# Editing a nanobody against a DUF4160 domain protein

The target is a DUF4160 domain-containing protein from unclassified Deltaproteobacteria.

Target sequence: MEIYDVSKSARYPEGVKYGLILTEPKTGKQVLMDNHHPKGPHIHINDQELSYEYIDEKKLIKDFKKLVLINMEVKI

Starting nanobody: QVQLVETGGGLVQAGGSLRLSCATSGFNLSNSISGWYRQAPGKERELVASILRTEGPKYADSVKGRFTISRDNAKNTISLEMNSLKPDDTAVYYCNIFDFRRPDSDNWGQGTQVTVSS

Modelled complex:
């Protein structure tokens, strides 16, 4: 889990760079949230992609925890 | 402006069926996770069923084979067909849309009571 401030730019208009990932070893199920290039802000759930709107770190972590609960049935 | 309104709850005898419906507006259902949760008295709210864009539906073990979630994007409706109902299914059922393009990503309805008598 990596979240850190960066200068705002066309690449990082939110002023932050983040990468959150959890993979369940037995099933290979995965939740990934990052804003790395070239895709920019997105969510990856197993084989699916969704767009993401970053607001702040608190919302980011809360959203990640809910995705893990939904995808893996694990509360974190 | 967004809305979620659950309907279809009520009192039913064990072995019976109900169909819950959630009317939605203001959401991008194709970029969201739609789900049904329930909360029985004295218990935590639990996930019952969820549906993502192209993945098949997911169900809690306690309802597999009895409940079916579906989504109609054209009608902006999320439904839960509940068959072979048991007294343990008694709870308030909540519609949930997790829309990641919204600042308030986690959206809940008011809930609808389902009561299953023995």
């Amino acid at each position: 889990m990596e979240i850190y401030d960066v200068s705002k730019s066309a690449r990082y208009p939110e002023g932050v760079k983040y990468g959150l990932i959890l993979t369940e070893p037995k099933t290979g199920k995965q939740v990934l949230m990052d804003n790395h290039h070239p895709k920019g802000p997105h969510i990856h759930i197993n084989d699916q992609e969704l767009s993401y709107e970053y607001i702040d770190e608190k919302k980011l972590i809360k959203d990640f925890k809910k995705l893990v609960l939904i995808n893996m049935e694990v509360k974190i | 402006q967004v809305q979620l309104v659950e309907t279809g709850g009520g009192l039913v005898q064990a072995g019976g069926s109900l169909r819950l419906s959630c009317a939605t507006s203001g959401f991008n259902l194709s970029n969201s996770i739609s789900g049904w949760y329930r909360q029985a008295p004295g218990k935590e709210r639990e996930l019952v069923a969820s549906i993502l864009r192209t993945e098949g539906p997911k169900y809690a073990d306690s309802v597999k084979g009895r409940f079916t979630i579906s989504r109609d994007n054209a009608k902006n409706t999320i439904s839960l067909e509940m068959n072979s109902l048991k007294p343990d299914d008694t709870a308030v059922y909540y519609c949930n849309i997790f829309d990641f393009r919204r600042p308030d990503s986690d959206n809940w309805g008011q809930g609808t009571q389902v009561t299953v008598s023995s």

Every structure and change in binding described here is computed, not measured.

## CDR2 and the middle of CDR3

What does L52T+S105F do? Binder Leu52 rests against target Ile45, Gln48 and Leu50, while binder Ser105 hydrogen-bonds to target Asp63.

Prediction: Binding is expected to be much weaker, so the starting nanobody remains the current lead. No reliable complex emerges, perhaps because threonine covers less hydrophobic surface and phenylalanine cannot replace serine's hydrogen bond.

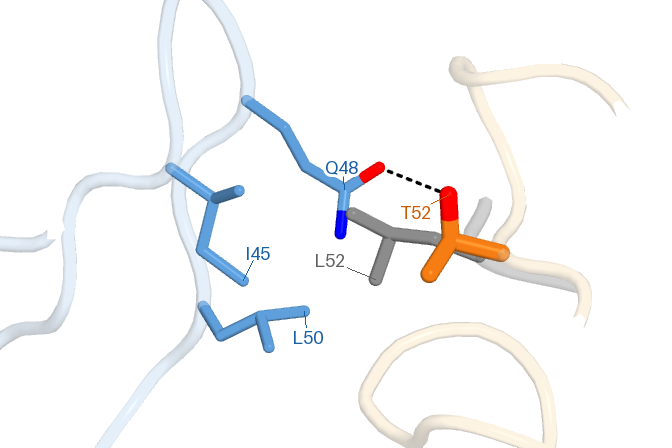
L52T beside target Ile45, Gln48 and Leu50, with the old side chain gray, the new one orange and target residues blue. In every panel, a dashed line is a polar contact in that particular model; the text goes by what most predictions agree on, which may be fewer bonds.

How about G56W+F100G? Binder Gly56 has no stable contact. Binder Phe100 lies against target Ile43, Leu50, Tyr52 and Leu67, and pairs backbones with Glu53.

Prediction: This design is predicted to bind more tightly and becomes the current lead. Binder Gly100 keeps the backbone bond, and Trp56 meets target Gln48. The contacts don't readily explain a gain despite so much lost packing.

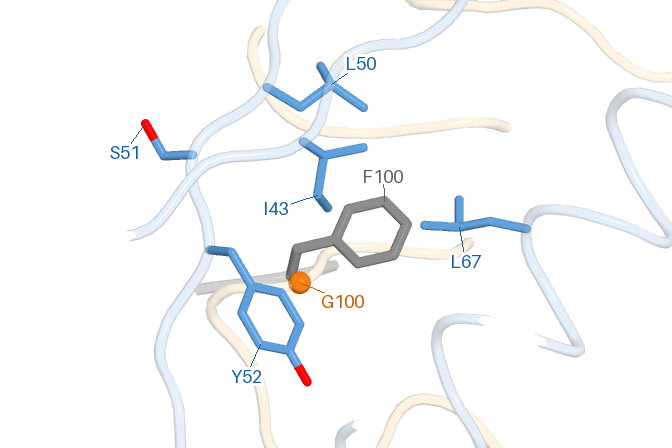
F100G among target Ile43, Leu50, Ser51, Tyr52 and Leu67.

What follows from S30G+G100Q+S105R? Binder Ser30 grazes target Leu50, while the backbones of binder Gly100 and Ser105 bond to target Glu53 and Lys66, respectively.

Prediction: Predicted binding is far weaker, with no dependable pose. Glutamine may crowd the backbone pairing, or arginine may repel target Lys66.

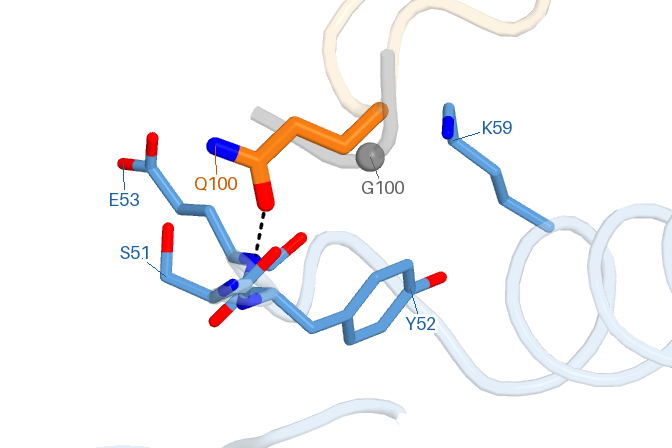
G100Q near target Ser51, Tyr52, Glu53 and Lys59.

And N31D+G100D+R101K? Binder Asn31 touches target Leu50 and bonds to the Ser51 backbone. Binder Gly100 and Arg101 bond to target Glu53 and Ser51, respectively.

Prediction: These edits are expected to reduce affinity sharply. The nanobody cannot be placed confidently, possibly because its Asp100 brings negative charge toward target Glu53.

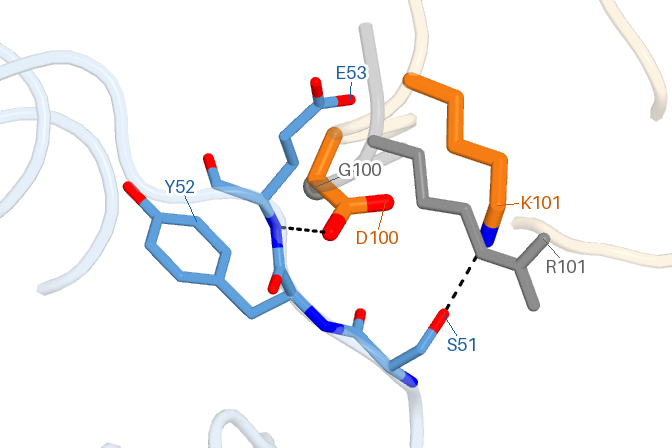
G100D+R101K beside target Ser51, Tyr52 and Glu53.

## Around the target's Gln48–Ser51 strand and Lys66

What happens with N31H+I33P+L52F? All three original residues lean on target Leu50, with Asn31 also bonding to target Ser51 and Leu52 touching target Gln48.

Prediction: The design is predicted to bind more weakly. Binder Pro33 and Phe52 still cover target Leu50, but histidine loses asparagine's bond to the strand, a plausible cost.

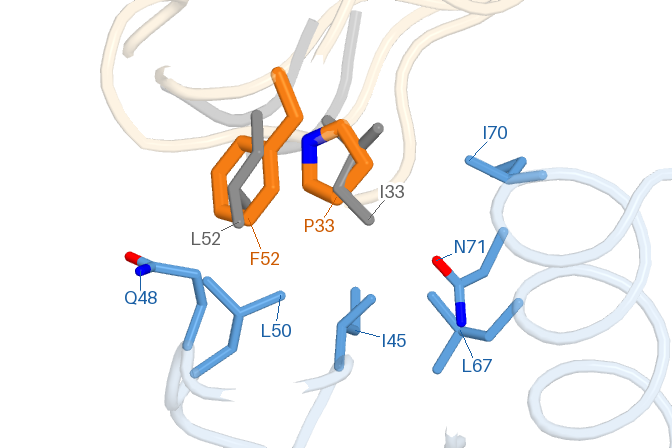
I33P+L52F with target residues including Gln48, Leu50 and Ile70.

Does R53P+N96D matter? Binder Arg53 hydrogen-bonds to target Gln48 and the Glu49 backbone, and binder Asn96 to target Lys66.

Prediction: Predicted binding is about the same, and neither edit is kept. Binder Pro53 settles against target Leu50, and Asp96 forms a salt bridge with target Lys66, perhaps offsetting arginine's lost bonds.

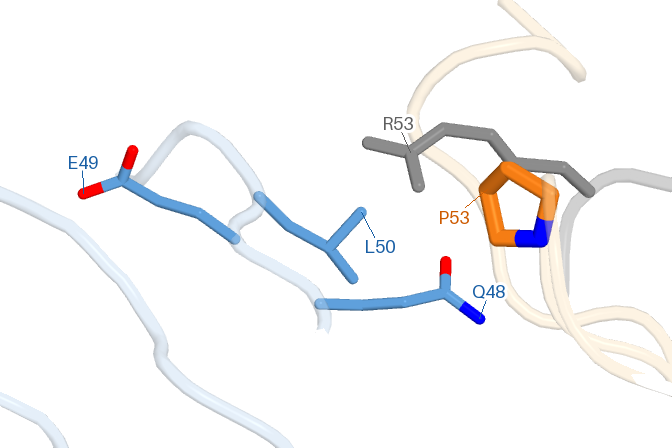
R53P alongside target Gln48, Glu49 and Leu50.

What about P103M+S105W+D106Q? Binder Pro103 skims target Ile55 and Lys59, the Ser105 backbone bonds to target Lys66, and Asp106 pairs with target Lys62.

Prediction: A large drop in affinity is expected. Binder Trp105 reaches target Asp63, Lys66 and Ile70, but salt bridges to target Lys62 and Lys75 vanish, which may outweigh the added packing.

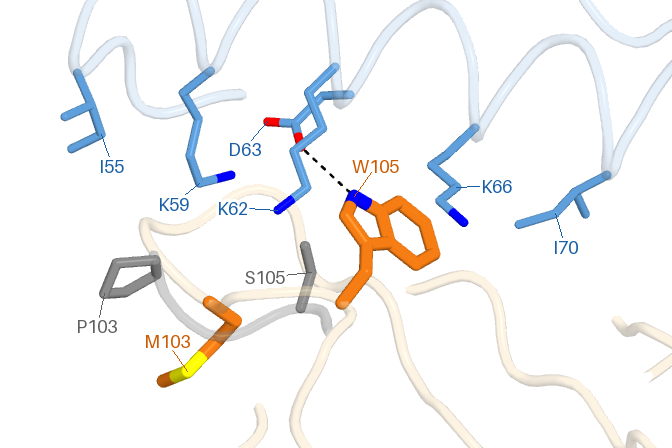
S105W+P103M with target residues including Lys59, Asp63, Lys66 and Ile70.

How does R53S+R101N+R102S fare? These binder arginines bond, in order, to target Gln48 and Glu49, to Ser51, and through the backbone to Lys59.

Prediction: Predicted binding is weaker. Binder Asn101 and Ser102 preserve their positions' hydrogen bonds, while Ser53 loses contact. Removing three positive charges may lessen attraction to target Glu49 and Glu53.

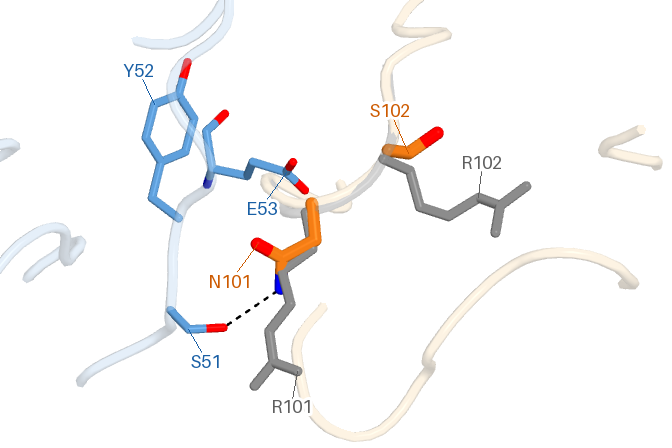
R101N+R102S near target Ser51, Tyr52 and Glu53.

What comes of L52I+R101P? Binder Leu52 sits against target Gln48 and Leu50, and binder Arg101 touches and bonds to target Ser51.

Prediction: The pair is expected to reduce affinity. Binder Ile52 keeps its packing and adds target Ile45, whereas Pro101 merely brushes target Glu53, making proline the likelier cause.

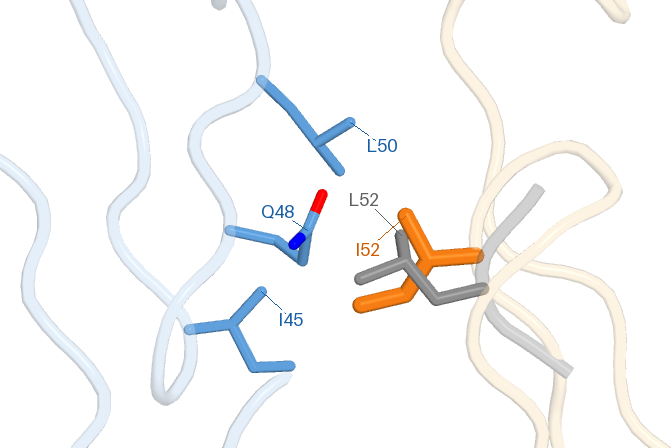
L52I against target Ile45, Gln48 and Leu50.

## CDR1, CDR3 and the target's helix

What does S32A+R102S+D104N change? Binder Ser32 and Asp104 have no lasting contacts, and Arg102 bonds to target Lys59 only through its backbone.

Prediction: This design is predicted to bind much more tightly and becomes the current lead. Contacts at the edited positions are unchanged and don't explain it. Binder Tyr37 and Lys58 gain bonds to target Lys66 and Asn71, respectively, so the loops may settle differently.

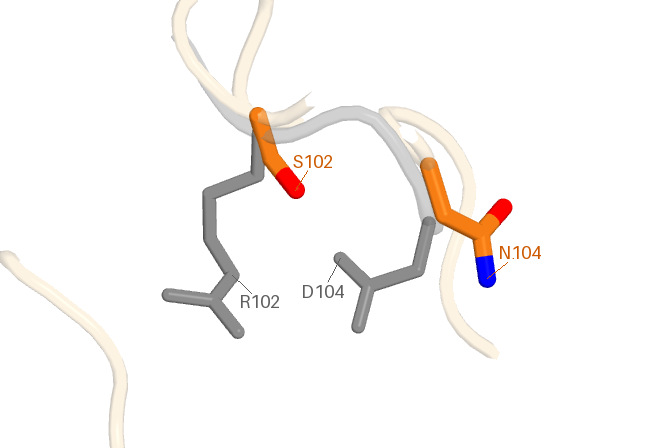
R102S+D104N, with no target residue near enough to draw.

How about R53S+N96Y+R101L? Binder Arg53 bonds to target Gln48 and Glu49, Asn96 bonds to target Lys66, and Arg101 lies along target Ser51 and Tyr52.

Prediction: Expected affinity is essentially unchanged, and the current lead stays. Binder Leu101 reproduces arginine's packing, while Tyr96 meets target Lys66 and Ile70, possibly balancing the lost hydrogen bonds.

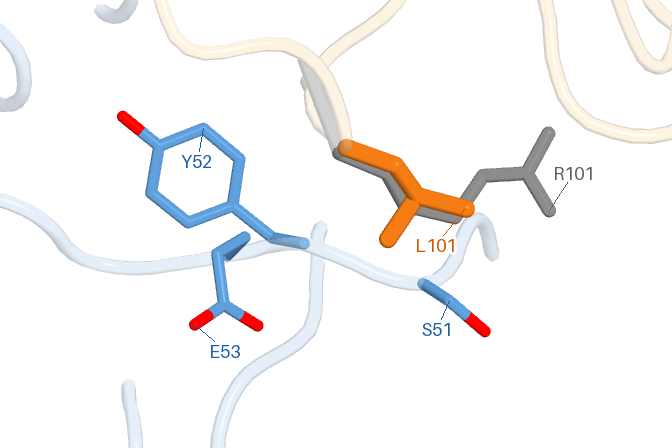
R101L beside target Ser51, Tyr52 and Glu53.

And Y59R+F98M+P103L? Binder Phe98 nestles against target Asp63, Lys66 and Leu67. Binder Tyr59 grazes target Glu73, and Pro103 skims target Ile55 and Lys59.

Prediction: Predicted binding is much weaker. Binder Met98 shifts toward target Ile70, Leu103 takes over target Asp63 and Leu67, and Arg59 finds no steady partner. These aliphatic chains may fit the helix less well than a flat ring.

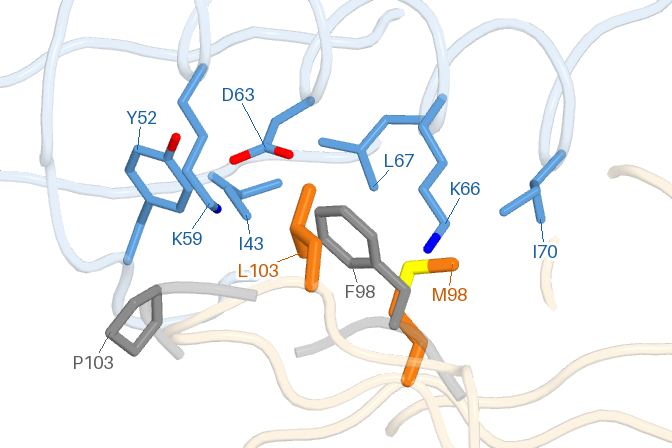
F98M+P103L with target residues including Asp63, Lys66, Leu67 and Ile70.

What happens with N31K+P103K+S105K? Binder Asn31 bonds to the target's Ser51 backbone, Pro103 lightly touches target Ile55 and Lys59, and Ser105 bonds to target Asp63.

Prediction: The design is predicted to bind far more weakly, without a trustworthy pose. The added lysines may be repelled by the target's lysine-rich helix.

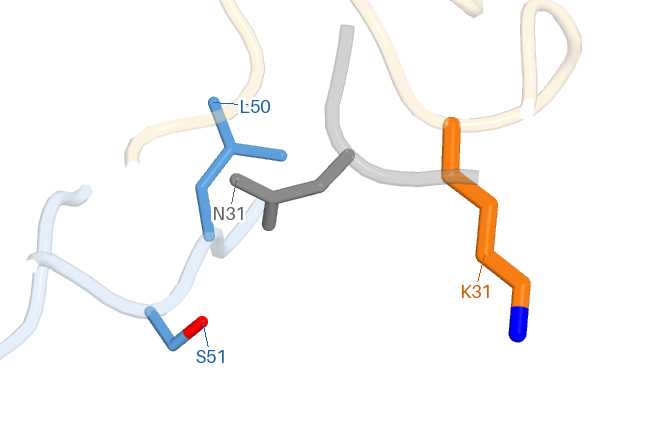
N31K next to target Leu50 and Ser51.

Does R53S+W56N+R101L make a difference? Binder Arg53 bonds to target Gln48 and Glu49, Trp56 rests on target Gln48, and Arg101 covers target Ser51 and Tyr52.

Prediction: Predicted binding holds roughly level, and the edits are not kept. Binder Ser53 makes only glancing contacts and Asn56 no stable ones, suggesting their predecessors contribute little here. Leucine again preserves the packing.

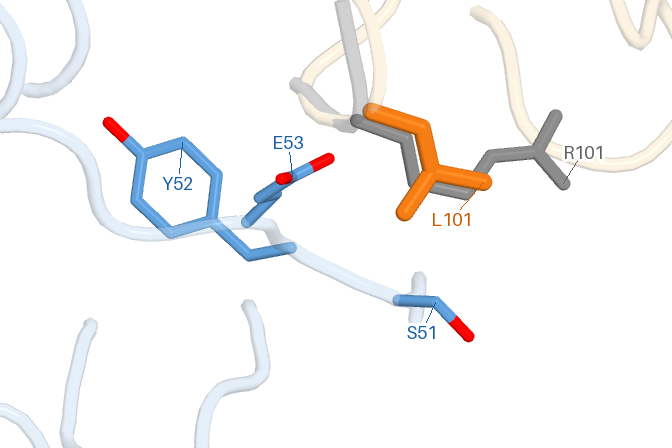
R101L with target Ser51, Tyr52 and Glu53.

What about N31F+I33W+F98K? Binder Asn31 contacts target Leu50 and Ser51, Ile33 spans target Leu50 and Ile70, and Phe98 meets target Asp63, Lys66 and Leu67.

Prediction: These edits are expected to reduce affinity greatly, and no convincing complex forms. The larger rings may crowd the strand, while lysine would put charge against target Lys66 and Leu67.

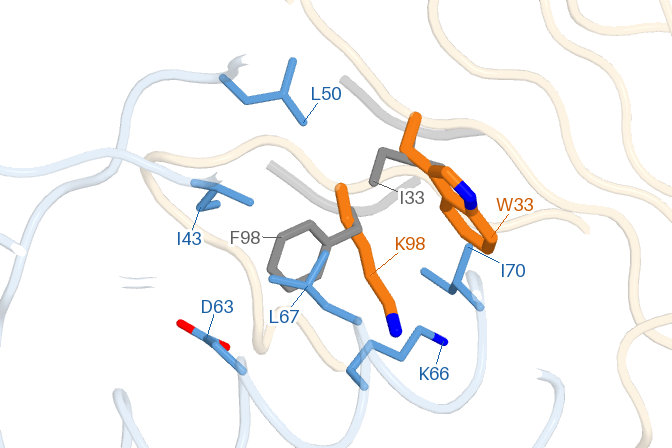
F98K+I33W laid onto the current lead's pose, with target residues including Leu50, Lys66, Leu67 and Ile70.

## CDR2 and the end of the helix

What follows from S30N+S50G+P57I? Binder Ser30 brushes target Leu50, Ser50 brushes target Ile70, and Pro57 has no steady contact.

Prediction: The combination is expected to enhance affinity and becomes the current lead. The new residues add no contacts, but binder Trp56 now lies against target Ile45 and Ile70 and hydrogen-bonds to Asn71. Changes on either side of CDR2 may let the ring reposition.

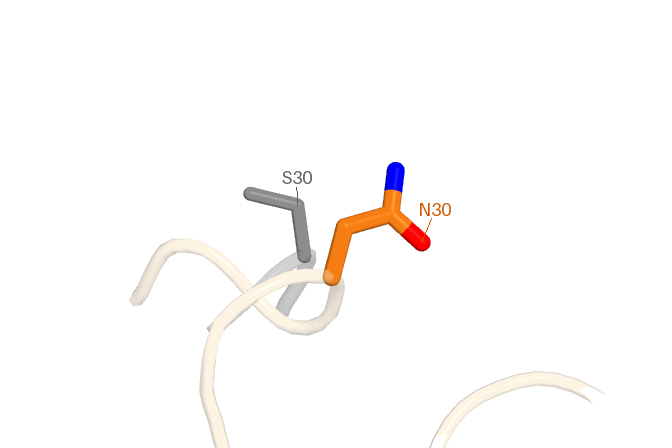
S30N, with no target residue within drawing range.

How does E55D+W56Y+S105T fare? Binder Glu55 touches target Gln48, Trp56 engages target Ile45, Ile70 and Asn71, and Ser105 bonds to target Lys59 and Asp63.

Prediction: Predicted binding is far weaker. The pose shifts: binder Tyr56 bonds to target Lys29, Thr105 keeps only target Lys59, and binder Asp55 and Asn31 lose their strand contacts. Tyrosine may be unable to fill tryptophan's niche.

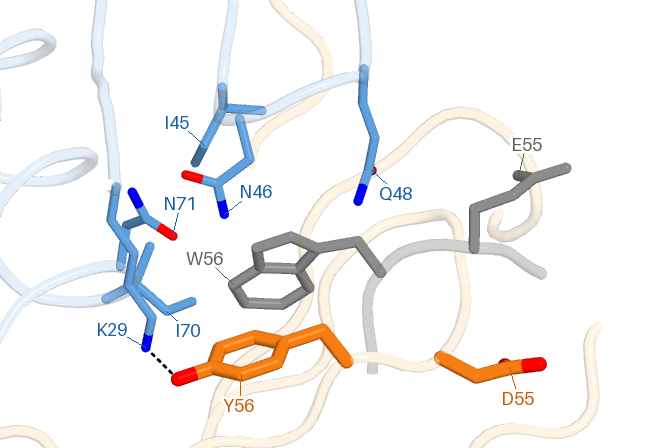
W56Y+E55D with target residues including Lys29, Ile45, Gln48 and Ile70.

What does K58Y+R101I do? Binder Lys58, though near target Lys29, bonds to the target's Asn71 backbone and pairs with Glu73. Binder Arg101 covers target Ser51 and Tyr52 and pairs with Glu53.

Prediction: The design is predicted to bind much more weakly. Binder Tyr58 hydrogen-bonds to target Glu73 and Ile101 touches target Ser51, but both salt bridges disappear and binder Trp56 leaves its niche, all plausible costs.

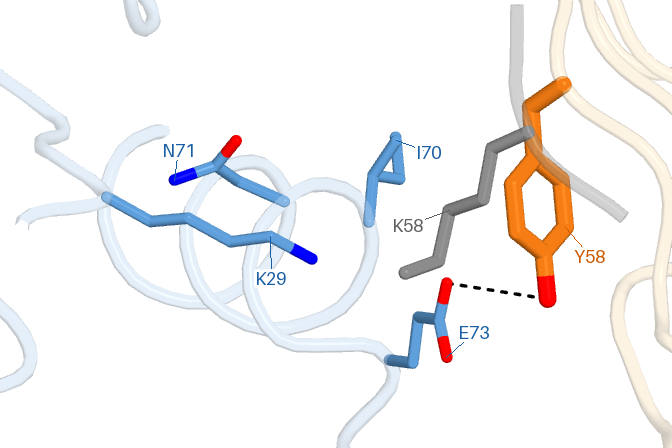
K58Y among target Lys29, Ile70, Asn71 and Glu73.

What comes of E55S+W56N? Binder Glu55 leans on target Gln48, and Trp56 contacts target Ile45, Ile70 and Asn71.

Prediction: Weaker binding is expected. Binder Ser55 loses contact and Asn56 only grazes target Gln48. An earlier design tolerated W56N, so tryptophan may matter more once it bridges strand and helix, though E55S could also contribute.

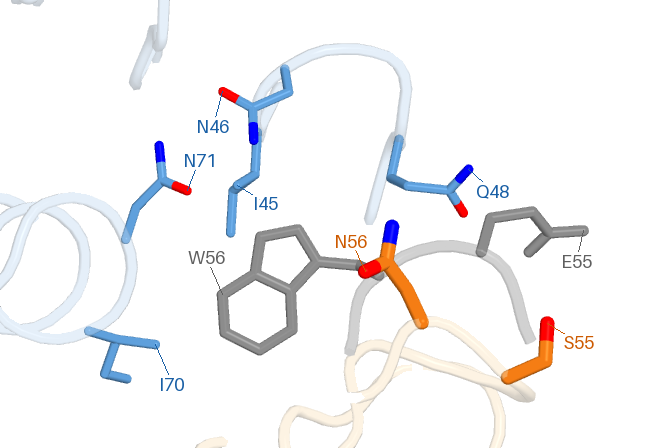
W56N+E55S near target Ile45, Asn46, Gln48, Ile70 and Asn71.

## What the strand and helix want

The best design carries G56W+F100G, S32A+R102S+D104N and S30N+S50G+P57I. Its interface is confidently modelled, and it is predicted to bind far more tightly than the starting nanobody.

Final sequence: QVQLVETGGGLVQAGGSLRLSCATSGFNLNNAISGWYRQAPGKERELVAGILRTEWIKYADSVKGRFTISRDNAKNTISLEMNSLKPDDTAVYYCNIFDGRSPNSDNWGQGTQVTVSS

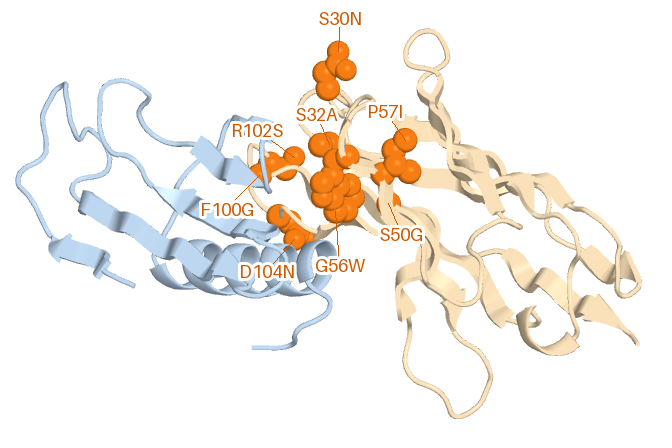
The final complex, target pale blue and binder pale orange, with side chains that differ from the start as orange spheres.

Because edits always came in groups, preferences at single positions are inferences. Along the target's Gln48–Ser51 strand, the predictions favor binder Asn31 for hydrogen bonding and the medium-sized hydrophobic Ile33 and Leu52 for packing. Against the helix, they favor the binder's aromatic Phe98 and Trp56, with Lys58 and Asp106 supplying complementary charges.

In CDR3, they favor Gly100 pairing backbones with target Glu53, Pro103 left intact, and a small polar Ser105. Binder position 101 appears to need a chain that covers target Ser51 and Tyr52, as arginine and leucine do, while position 53 is more forgiving.

The predictions argue against enlarging binder Ser105, adding positive charge opposite the helix's lysines, and giving up binder Asn31's bond to the strand.